Designing an antibody Fv against phage tail assembly chaperone G

The target was phage tail assembly chaperone G from Bacillaceae, possibly a single domain of it: MQLTLKKLVGDDLQEVVYQPPFVSARHHRKLLEFESEIDYSDMGLEETDKLVNFVCDVYGNQFNVDDFYDGIASHELVNTITSVFYFVRTGQAPTVNKEGNDQGKS

The starting Fv, numbered sequentially along each chain, was: VH: QVQLVQSGAEVKKPGESVKVSCKASGYISPFIDIHWVRQAPGQGLEWMGWIELLLGSTQYNEKFKGRVTITADKSTSTAYMELSSLRSEDTAVYYCARSHKLALYWGQGTTVTVSS VL: DIQMTQSPSSLSASVGDRVTITCKASQNVDKFVAWYQQKPGKAPKLLISSANKLDSGVPSRFSGSGSGTDFTLTISSLQPEDFATYFCQQSFSYPLTFGQGTKVEIK

Predicted complex (target, then binder):
């Protein structure tokens, strides 16, 4: 599951690519714990920070919350979080469908 | 508060396909996901699969693999479930549902009758 | 697949009775069990999430308990509107699976 963050080096944006080192059964249980507690229809900054911290943890903390927020495009925030959750659940990277017209054929 | 409204009842013959719609209305979280669950007459509940509306990512129950297709249209906040190669045992009420704290809030259901 | 087995399949009870329904998972599902109420011709209604968390607007006479493999739904004092079929559901792993249901009937 590849994650690319932009990082400012001098005046230039560079891309840094991360892979999760090992997604464990503990990550799966922690995801279920979050999903059991969070009301996605009523999310604030604190709830979003919890989800981003989980993303950092899945990647072995190779980047922190600030690195993630600074390095992800604003319109990709939610897509990136949900892609990581899908990977933790299934062991497979999701097929991204920007219009939501996934045929669901595997 | 998200509400789910499903398309109306369908009568089909064996071998045909059915496509049921599920429109989400009200406040739509960017994290919303839609599950499909069916209930044959006098029987229990059977999970068919789910879709994340934003990404379009899906998971299916292997029991239905090859016959079920779940899709979504983000612009209308509508999910669809299509079941192909219908058999008489596919006669059931088909529910869409959304996640809430790892549990489900349900649409009103769509009756599909498959008869020869 | 994780099988969810409910007991009893049906029961008869009077208004005011304490009703207990059990659900057993074929393997450890932690606390990730929900309970639903279903009346004839209606969609299921969420009562309990995460084994013991009462959903908003659900009467306090409903309670849930358990973890691991053994779960219980309790109705402390049965009301006329509580005659229905009750289902448990595990959310620990896919496919999501449901108990076969428990029909609570008037005595």
């Amino acid at each position: 599951m590849q994650l690319t963050l932009k990082k400012l080096v001098g005046d230039d944006l560079q891309e840094v690519v991360y892979q999760p080192p090992f997604v464990s059964a503990r990550h799966h249980r922690k995801l279920l714990e979050f999903e059991s507690e969070i009301d996605y229809s009523d999310m604030g900054l604190e709830e979003t920070d919890k989800l981003v911290n989980f993303v950092c943890d899945v990647y072995g903390n190779q980047f922190n919350v600030d690195d993630f927020y600074d390095g992800i495009a604003s319109h990709e925030l939610v897509n990136t979080i949900t892609s990581v959750f899908y990977f933790v659940r299934t062991g497979q990277a999701p097929t991204v469908n920007k219009e939501g017209n996934d045929q669901g054929k595997s | 508060q998200v509400q789910l409204v499903q398309s109306g009842a369908e009568v089909k013959k064996p071998g045909e396909s059915v496509k049921v719609s599920c429109k989400a209305s009200g406040y739509i979280s960017p994290f919303i996901d839609i599950h499909w669950v069916r209930q044959a007459p006098g029987q229990g509940l059977e999970w068919m699969g789910w879709i994340e509306l934003l990404l379009g990512s899906t998971q299916y129950n292997e029991k239905f693999k090859g016959r079920v297709t779940i899709t979504a249209d983000k612009s209308t906040s509508t999910a669809y479930m299509e079941l192909s190669s219908l058999r008489s045992e596919d006669t059931a009420v088909y529910y869409c549902a959304r996640s809430h704290k790892l549990a489900l809030y349900w649409g009103q259901g769509t009756t599909v009758t498959v008869s020869s | 697949d994780i099988q969810m087995t409910q007991s009893p399949s049906s029961l008869s009870a009077s208004v005011g009775d304490r009703v207990t329904i059990t659900c057993k998972a074929s393997q450890n599902v932690d606390k990730f069990v929900a309970w639903y109420q279903q009346k004839p011709g209606k969609a299921p209604k969420l009562l309990i999430s995460s084994a013991n968390k009462l959903d908003s607007g659900v009467p306090s006479r409903f309670s849930g308990s358990g973890s691991g493999t053994d779960f219980t739904l309790t109705i402390s004092s049965l009301q006329p509107e509580d005659f229905a079929t009750y289902f448990c559901q595990q959310s620990f792993s896919y496919p999501l699976t449901f108990g076969q249901g428990t029909k609570v009937e008037i005595k």

All structures and binding outcomes here are computational predictions, and none was measured in an assay.

Round 1. Heavy-chain I32L and S57A together scored above the starting design. Position 32 had no steady target contact with either side chain, while Ala57 lay against the target's Tyr86 as serine had. A methyl group may suit that aromatic surface better than a hydroxyl, but the contacts neither explained the gain nor separated the mutations. The pair became the incumbent.

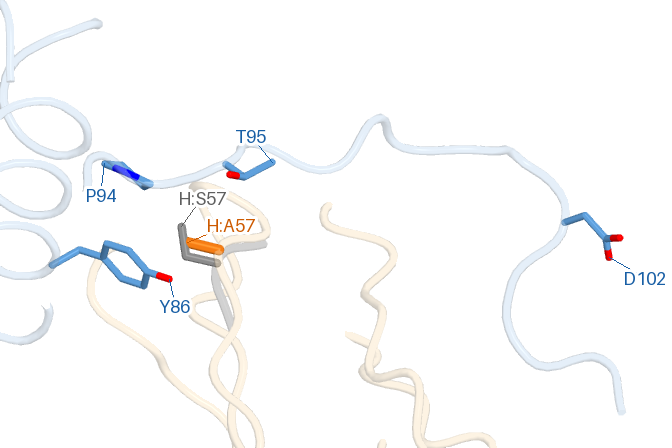
Heavy-chain S57A near target Tyr86 and Pro94, with the old side chain gray, the new one orange and target residues blue. Each close-up shows one of several predicted models, with close polar atoms joined by dashes; the text follows the consensus of the predictions, so the two can differ.

Round 2. Heavy-chain L54W, in CDR-H2, scored level with the incumbent and was not kept. Leucine had rested on the target's Val78 and Asn79. Tryptophan kept Val78 and hydrogen-bonded to Asn79, but heavy-chain Leu55 lost its contact with that asparagine, so the changes may have cancelled.

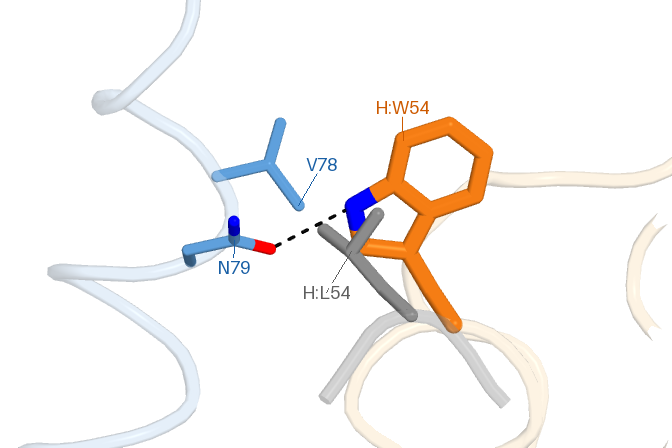
Heavy-chain L54W beside target Val78 and Asn79.

Round 3. Heavy-chain L54Y, T58L and L102N were disfavored by the calculation. Tyr54 lost steady contact with the target, while Leu58 preserved the backbone hydrogen bond to target Tyr86. In CDR-H3, Asn102 traded leucine's packing on target Leu32 and Ser36 for hydrogen bonds. Heavy-chain Lys101 and light-chain Phe32 both lost Ser36, so the cost may have been spread across several positions.

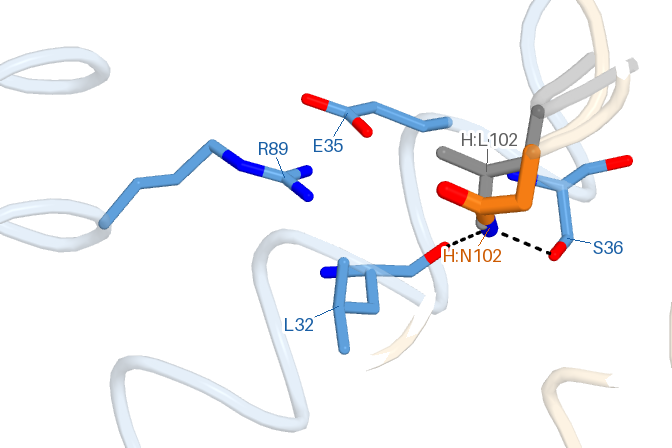
Heavy-chain L102N with target Leu32, Glu35 and Ser36.

Round 4. On its own, heavy-chain K101Y scored below the incumbent. Lysine had lain against the target's Ser36 and Glu37, and tyrosine extended that footprint to Ile38 and Asp39. The added contact did not pay, probably because the mutation removed a positive charge from beside an acidic stretch.

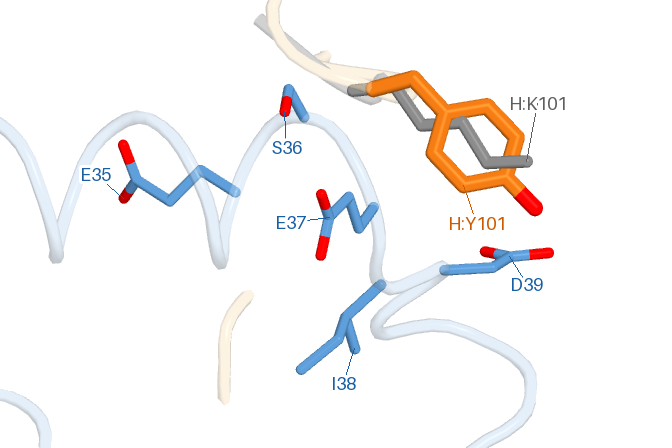
Heavy-chain K101Y along target Glu35 to Asp39.

Round 5. The calculation disfavored heavy-chain S29R and L55N combined with light-chain D30I. In CDR-H1, Arg29 gave up target Tyr40 and hydrogen-bonded to Ser41. Asn55 replaced leucine's packing on target Asn79, Thr82, Ser83 and Pro94 with a hydrogen bond to Thr82. Light-chain Ile30 still touched target Arg29 but could not form aspartate's salt bridge, a plausible cost that was never isolated.

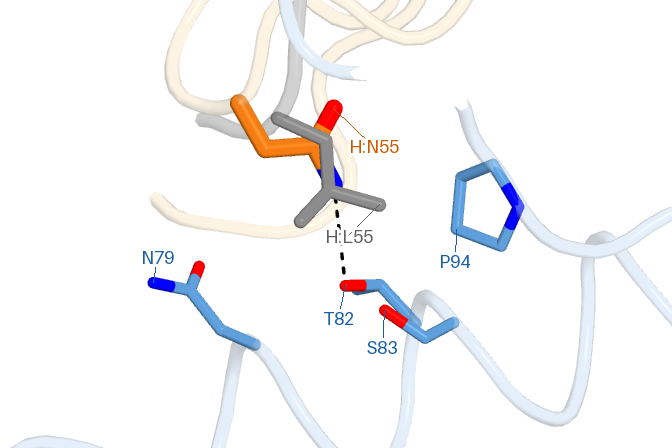
Heavy-chain L55N among target Asn79, Thr82, Ser83 and Pro94.

Round 6. Light-chain F92W and Y94D, both in CDR-L3, made no appreciable difference, and the incumbent stayed. Trp92 kept phenylalanine's contact with target Leu32, reached His28 and Arg29, and made a backbone hydrogen bond to His28. Asp94 exchanged aromatic packing on target Arg89 for a salt bridge. The cost of taking a carboxylate out of water may have offset these gains.

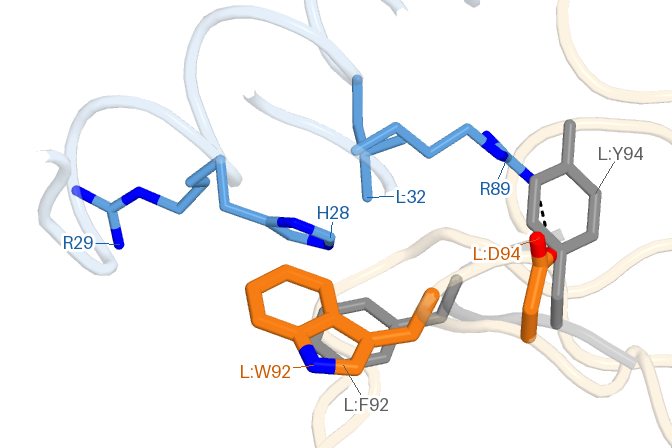
Light-chain F92W and Y94D with target His28, Arg29, Leu32 and Arg89.

Round 7. With light-chain F32Y and Y94L, the design scored below the incumbent. Tyr32, in CDR-L1, held target Leu32 and Ser36 but lost Glu33. Leu94 left target Arg89 and only grazed Thr90, perhaps because it offered the guanidinium neither a ring nor a charge. Heavy-chain Asp33 formed a salt bridge with Arg89, evidently without making up the loss.

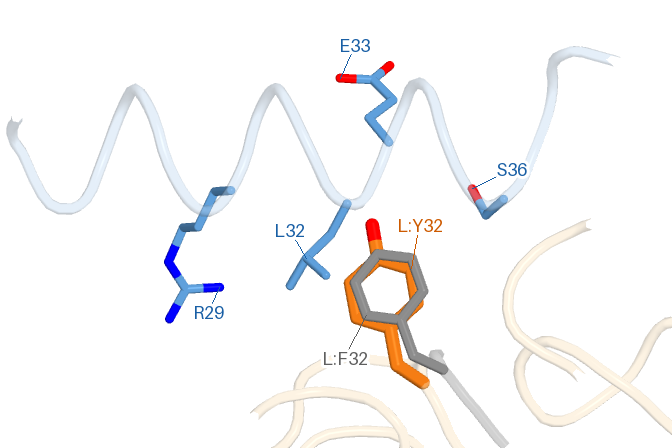
Light-chain F32Y facing target Leu32, Glu33 and Ser36.

Round 8. Heavy-chain T58A and L102G scored about the same as the incumbent and were set aside. Ala58 retained the backbone hydrogen bond to target Tyr86. Gly102 shed leucine's packing on target Leu32, Glu35 and Ser36 but made a main-chain hydrogen bond with Glu35. At both positions the backbone seemed able to do much of the work.

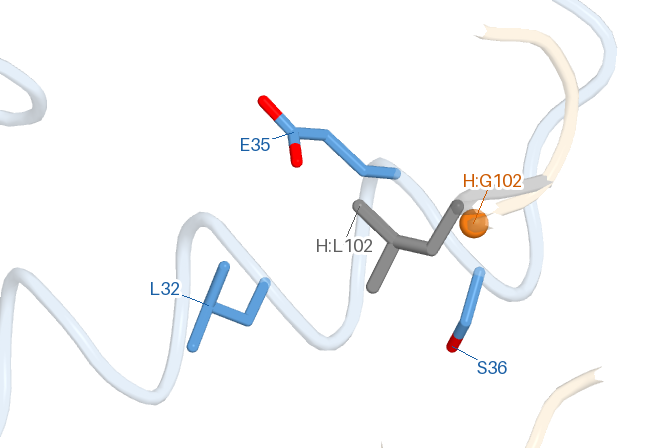
Heavy-chain L102G near target Leu32, Glu35 and Ser36.

Round 9. Pairing heavy-chain L54N with L102G was neither favored nor disfavored, leaving the incumbent in place. Asn54 swapped leucine's packing for hydrogen bonds to target Asn79 and Thr82, a reasonable match for those polar helix residues. Gly102 again bonded to the backbone of target Glu35, now joined by heavy-chain Lys101. Neither leucine appeared essential.

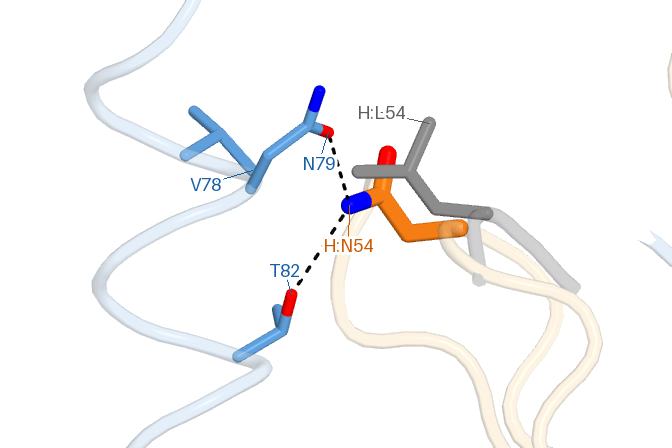
Heavy-chain L54N with target Val78, Asn79 and Thr82.

Round 10. Heavy-chain L55A also scored level and was not adopted. Alanine gave up leucine's packing on target Asn79, Thr82, Ser83 and Pro94, merely brushing Asn79 and Val96. That broad contact apparently contributed little on balance, although heavy-chain Lys101 picked up target Asp39 and may have compensated.

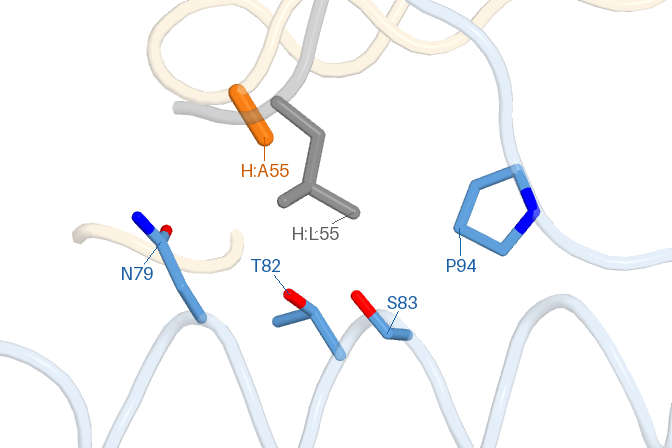
Heavy-chain L55A near target Asn79, Thr82, Ser83 and Pro94.

Round 11. Heavy-chain L55W was disfavored by the calculation. Tryptophan covered much of leucine's patch, reached target Val96, and hydrogen-bonded to Thr82 and the backbone of Asn79. However, the binding pose shifted. Since alanine had been tolerated, the likeliest reading was that the indole was too bulky to fit without moving the Fv.

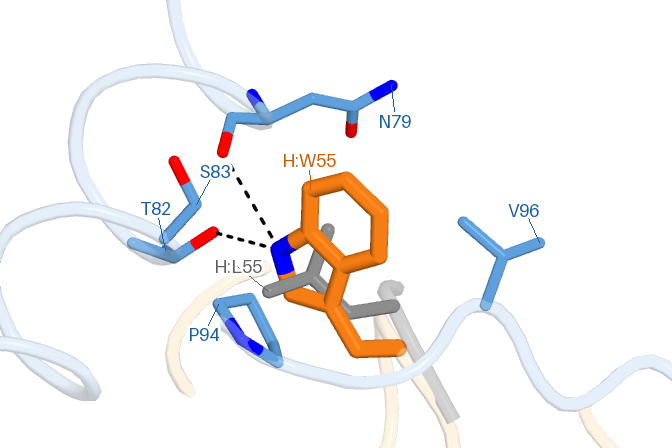
Heavy-chain L55W among target Asn79, Thr82, Ser83, Pro94 and Val96.

Round 12. Heavy-chain G56V and K101S with light-chain F32S scored far below the incumbent. No reliable binding geometry emerged, so the new contacts could not be read. Heavy-chain Gly56 had only skimmed target Thr95 and Asn97, and valine may have strained its loop. The serines removed the lysine beside target Glu37 and the ring covering Leu32, Glu33 and Ser36. Any of these could have contributed.

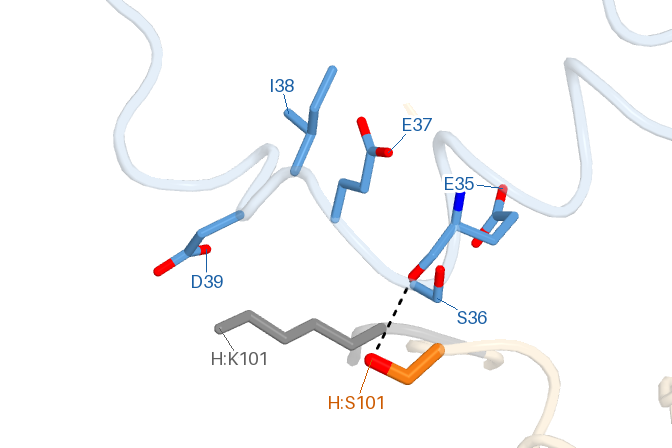
Heavy-chain K101S with target Glu35 to Asp39.

Round 13. The calculation did not distinguish heavy-chain Y27S plus E52H from the incumbent, which was retained. Ser27 kept only a glancing contact with target Ser41, where tyrosine had packed, and His52 touched target Thr82 as glutamate had. Neither the ring at 27 nor the negative charge at 52 seemed necessary.

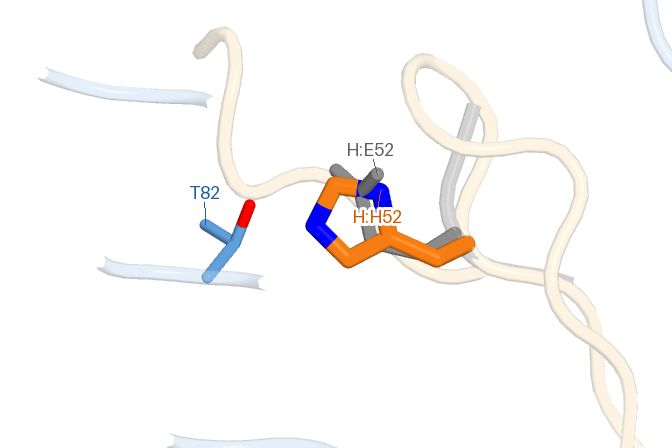
Heavy-chain E52H beside target Thr82.

Round 14. Heavy-chain S29I and light-chain F32L were strongly disfavored. Ile29 touched target Ser41 but lost serine's packing and hydrogen bond at Tyr40, while nearby heavy-chain Phe31 lost target Met43 and Val78. Light-chain Leu32 reached only the target's Leu32, leaving Glu33 and Ser36. Loosening two separate patches at once may explain the size of the drop.

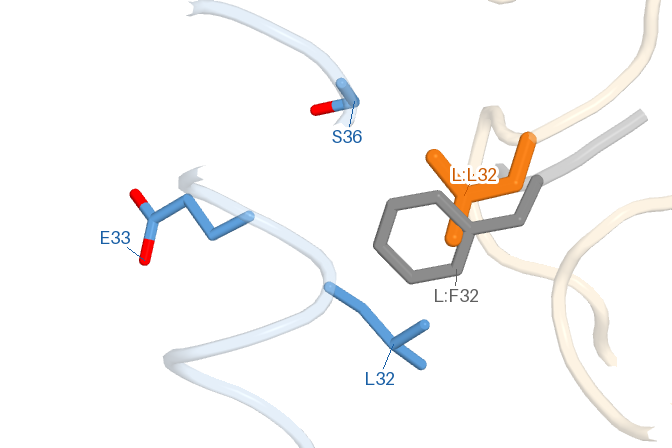
Light-chain F32L facing target Leu32, Glu33 and Ser36.

Round 15. Heavy-chain E52P scored above the incumbent and replaced it. Glutamate had touched target Thr82, whereas proline had no steady target contact. Elsewhere in the heavy chain, Leu55 gained a backbone hydrogen bond to target Asn79, and framework Thr71 met Asn101. Histidine had removed the charge without evident benefit, so proline more likely helped by shaping or stiffening CDR-H2.

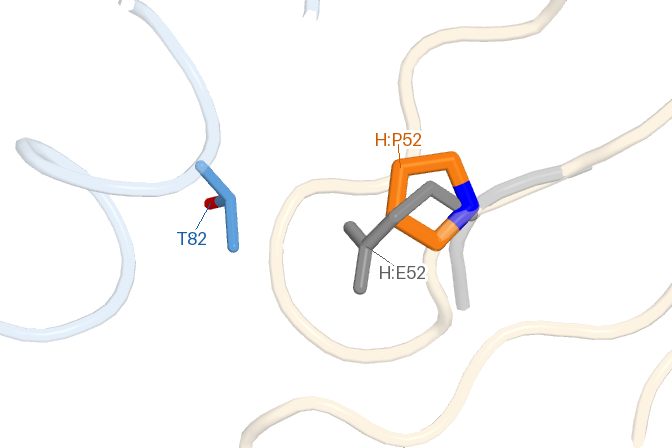
Heavy-chain E52P near target Thr82.

Round 16. Heavy-chain F31P and L102D fell far below the new incumbent, and the complex could not be modelled with confidence. Heavy-chain Phe31 had nestled among target Tyr40, Met43, Leu51, Val78, Ile81 and Thr82, a largely hydrophobic pocket that proline could hardly fill. Asp102 put a negative charge where leucine had met target Leu32, Glu35 and Ser36. Either lost burial or repulsion could have been responsible.

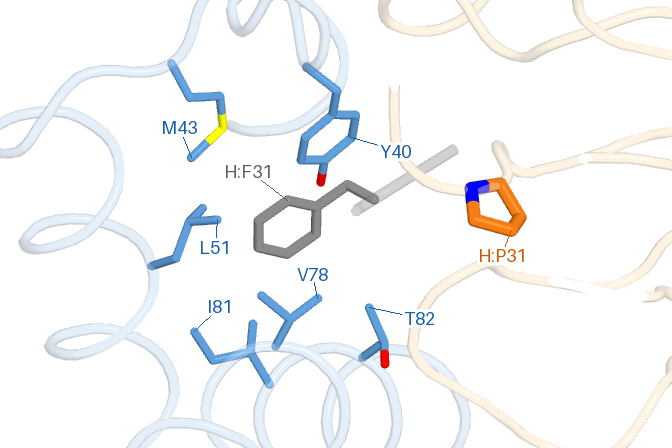
Heavy-chain F31P, laid onto the incumbent's pose, with target Tyr40, Met43, Leu51, Val78, Ile81 and Thr82.

Round 17. Heavy-chain S29D and L54N with light-chain Y94F were favored by the calculation and became the incumbent. Asp29 lost serine's hydrogen bond but lay against both target Tyr40 and Ser41. Asn54 barely reached target Val78 and Asn79, where leucine had packed. Phe94 kept a ring on target Arg89 and added Thr90. Heavy-chain His100 and Lys101 also gained target Asp39 and Ile38, respectively. No single mutation could be credited.

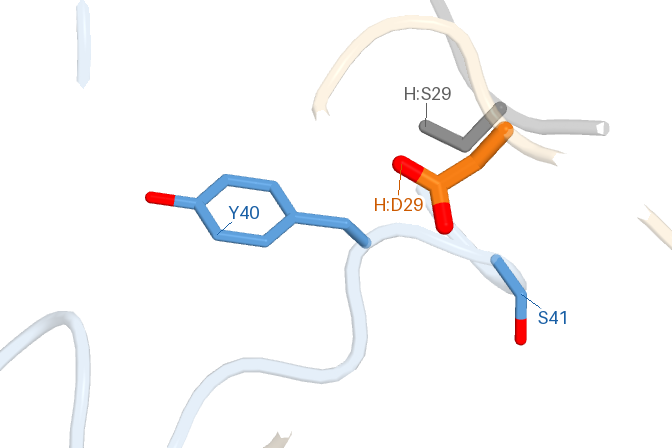
Heavy-chain S29D beside target Tyr40 and Ser41.

The best design overall carried heavy-chain S29D, I32L, E52P, L54N and S57A with light-chain Y94F. It scored far above the start, with a confidently predicted interface: VH: QVQLVQSGAEVKKPGESVKVSCKASGYIDPFLDIHWVRQAPGQGLEWMGWIPLNLGATQYNEKFKGRVTITADKSTSTAYMELSSLRSEDTAVYYCARSHKLALYWGQGTTVTVSS VL: DIQMTQSPSSLSASVGDRVTITCKASQNVDKFVAWYQQKPGKAPKLLISSANKLDSGVPSRFSGSGSGTDFTLTISSLQPEDFATYFCQQSFSFPLTFGQGTKVEIK

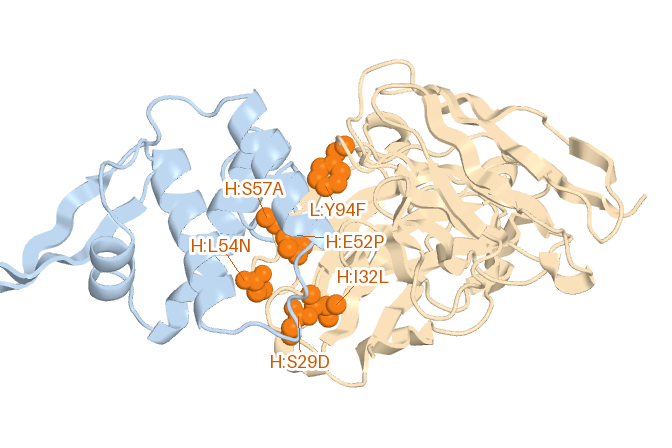
The final complex, with the target pale blue, the binder pale orange and side chains that differ from the start as orange spheres.

The predictions favored aromatic side chains on the target's helical surfaces: heavy-chain Phe31 against Tyr40, Leu51 and Val78, light-chain Phe32 across Leu32, Glu33 and Ser36, and light-chain Phe94 on Arg89 and Thr90. These were changed only alongside other mutations, so their individual worth remained an inference. Charge matching also appeared useful, with heavy-chain Lys101 beside the acidic Glu37 to Asp39 stretch and light-chain Asp30 paired with target Arg29.

In the heavy chain, the calculation favored proline at 52 and designs with small residues at 29, by target Tyr40, and at 57, by Tyr86. Target Tyr86 was also held by Trp50, Gln59 and the backbone of residue 58. Positions 27 and 54 were permissive, and 55 and 102 tolerated much smaller side chains.

The predictions argued against tryptophan at heavy-chain 55 and tyrosine at 101, both of which reached more of the target yet scored lower. Less certainly, they argued against replacing either heavy-chain Phe31 or light-chain Phe32, or placing an acid at heavy-chain 102 next to the target's Glu35.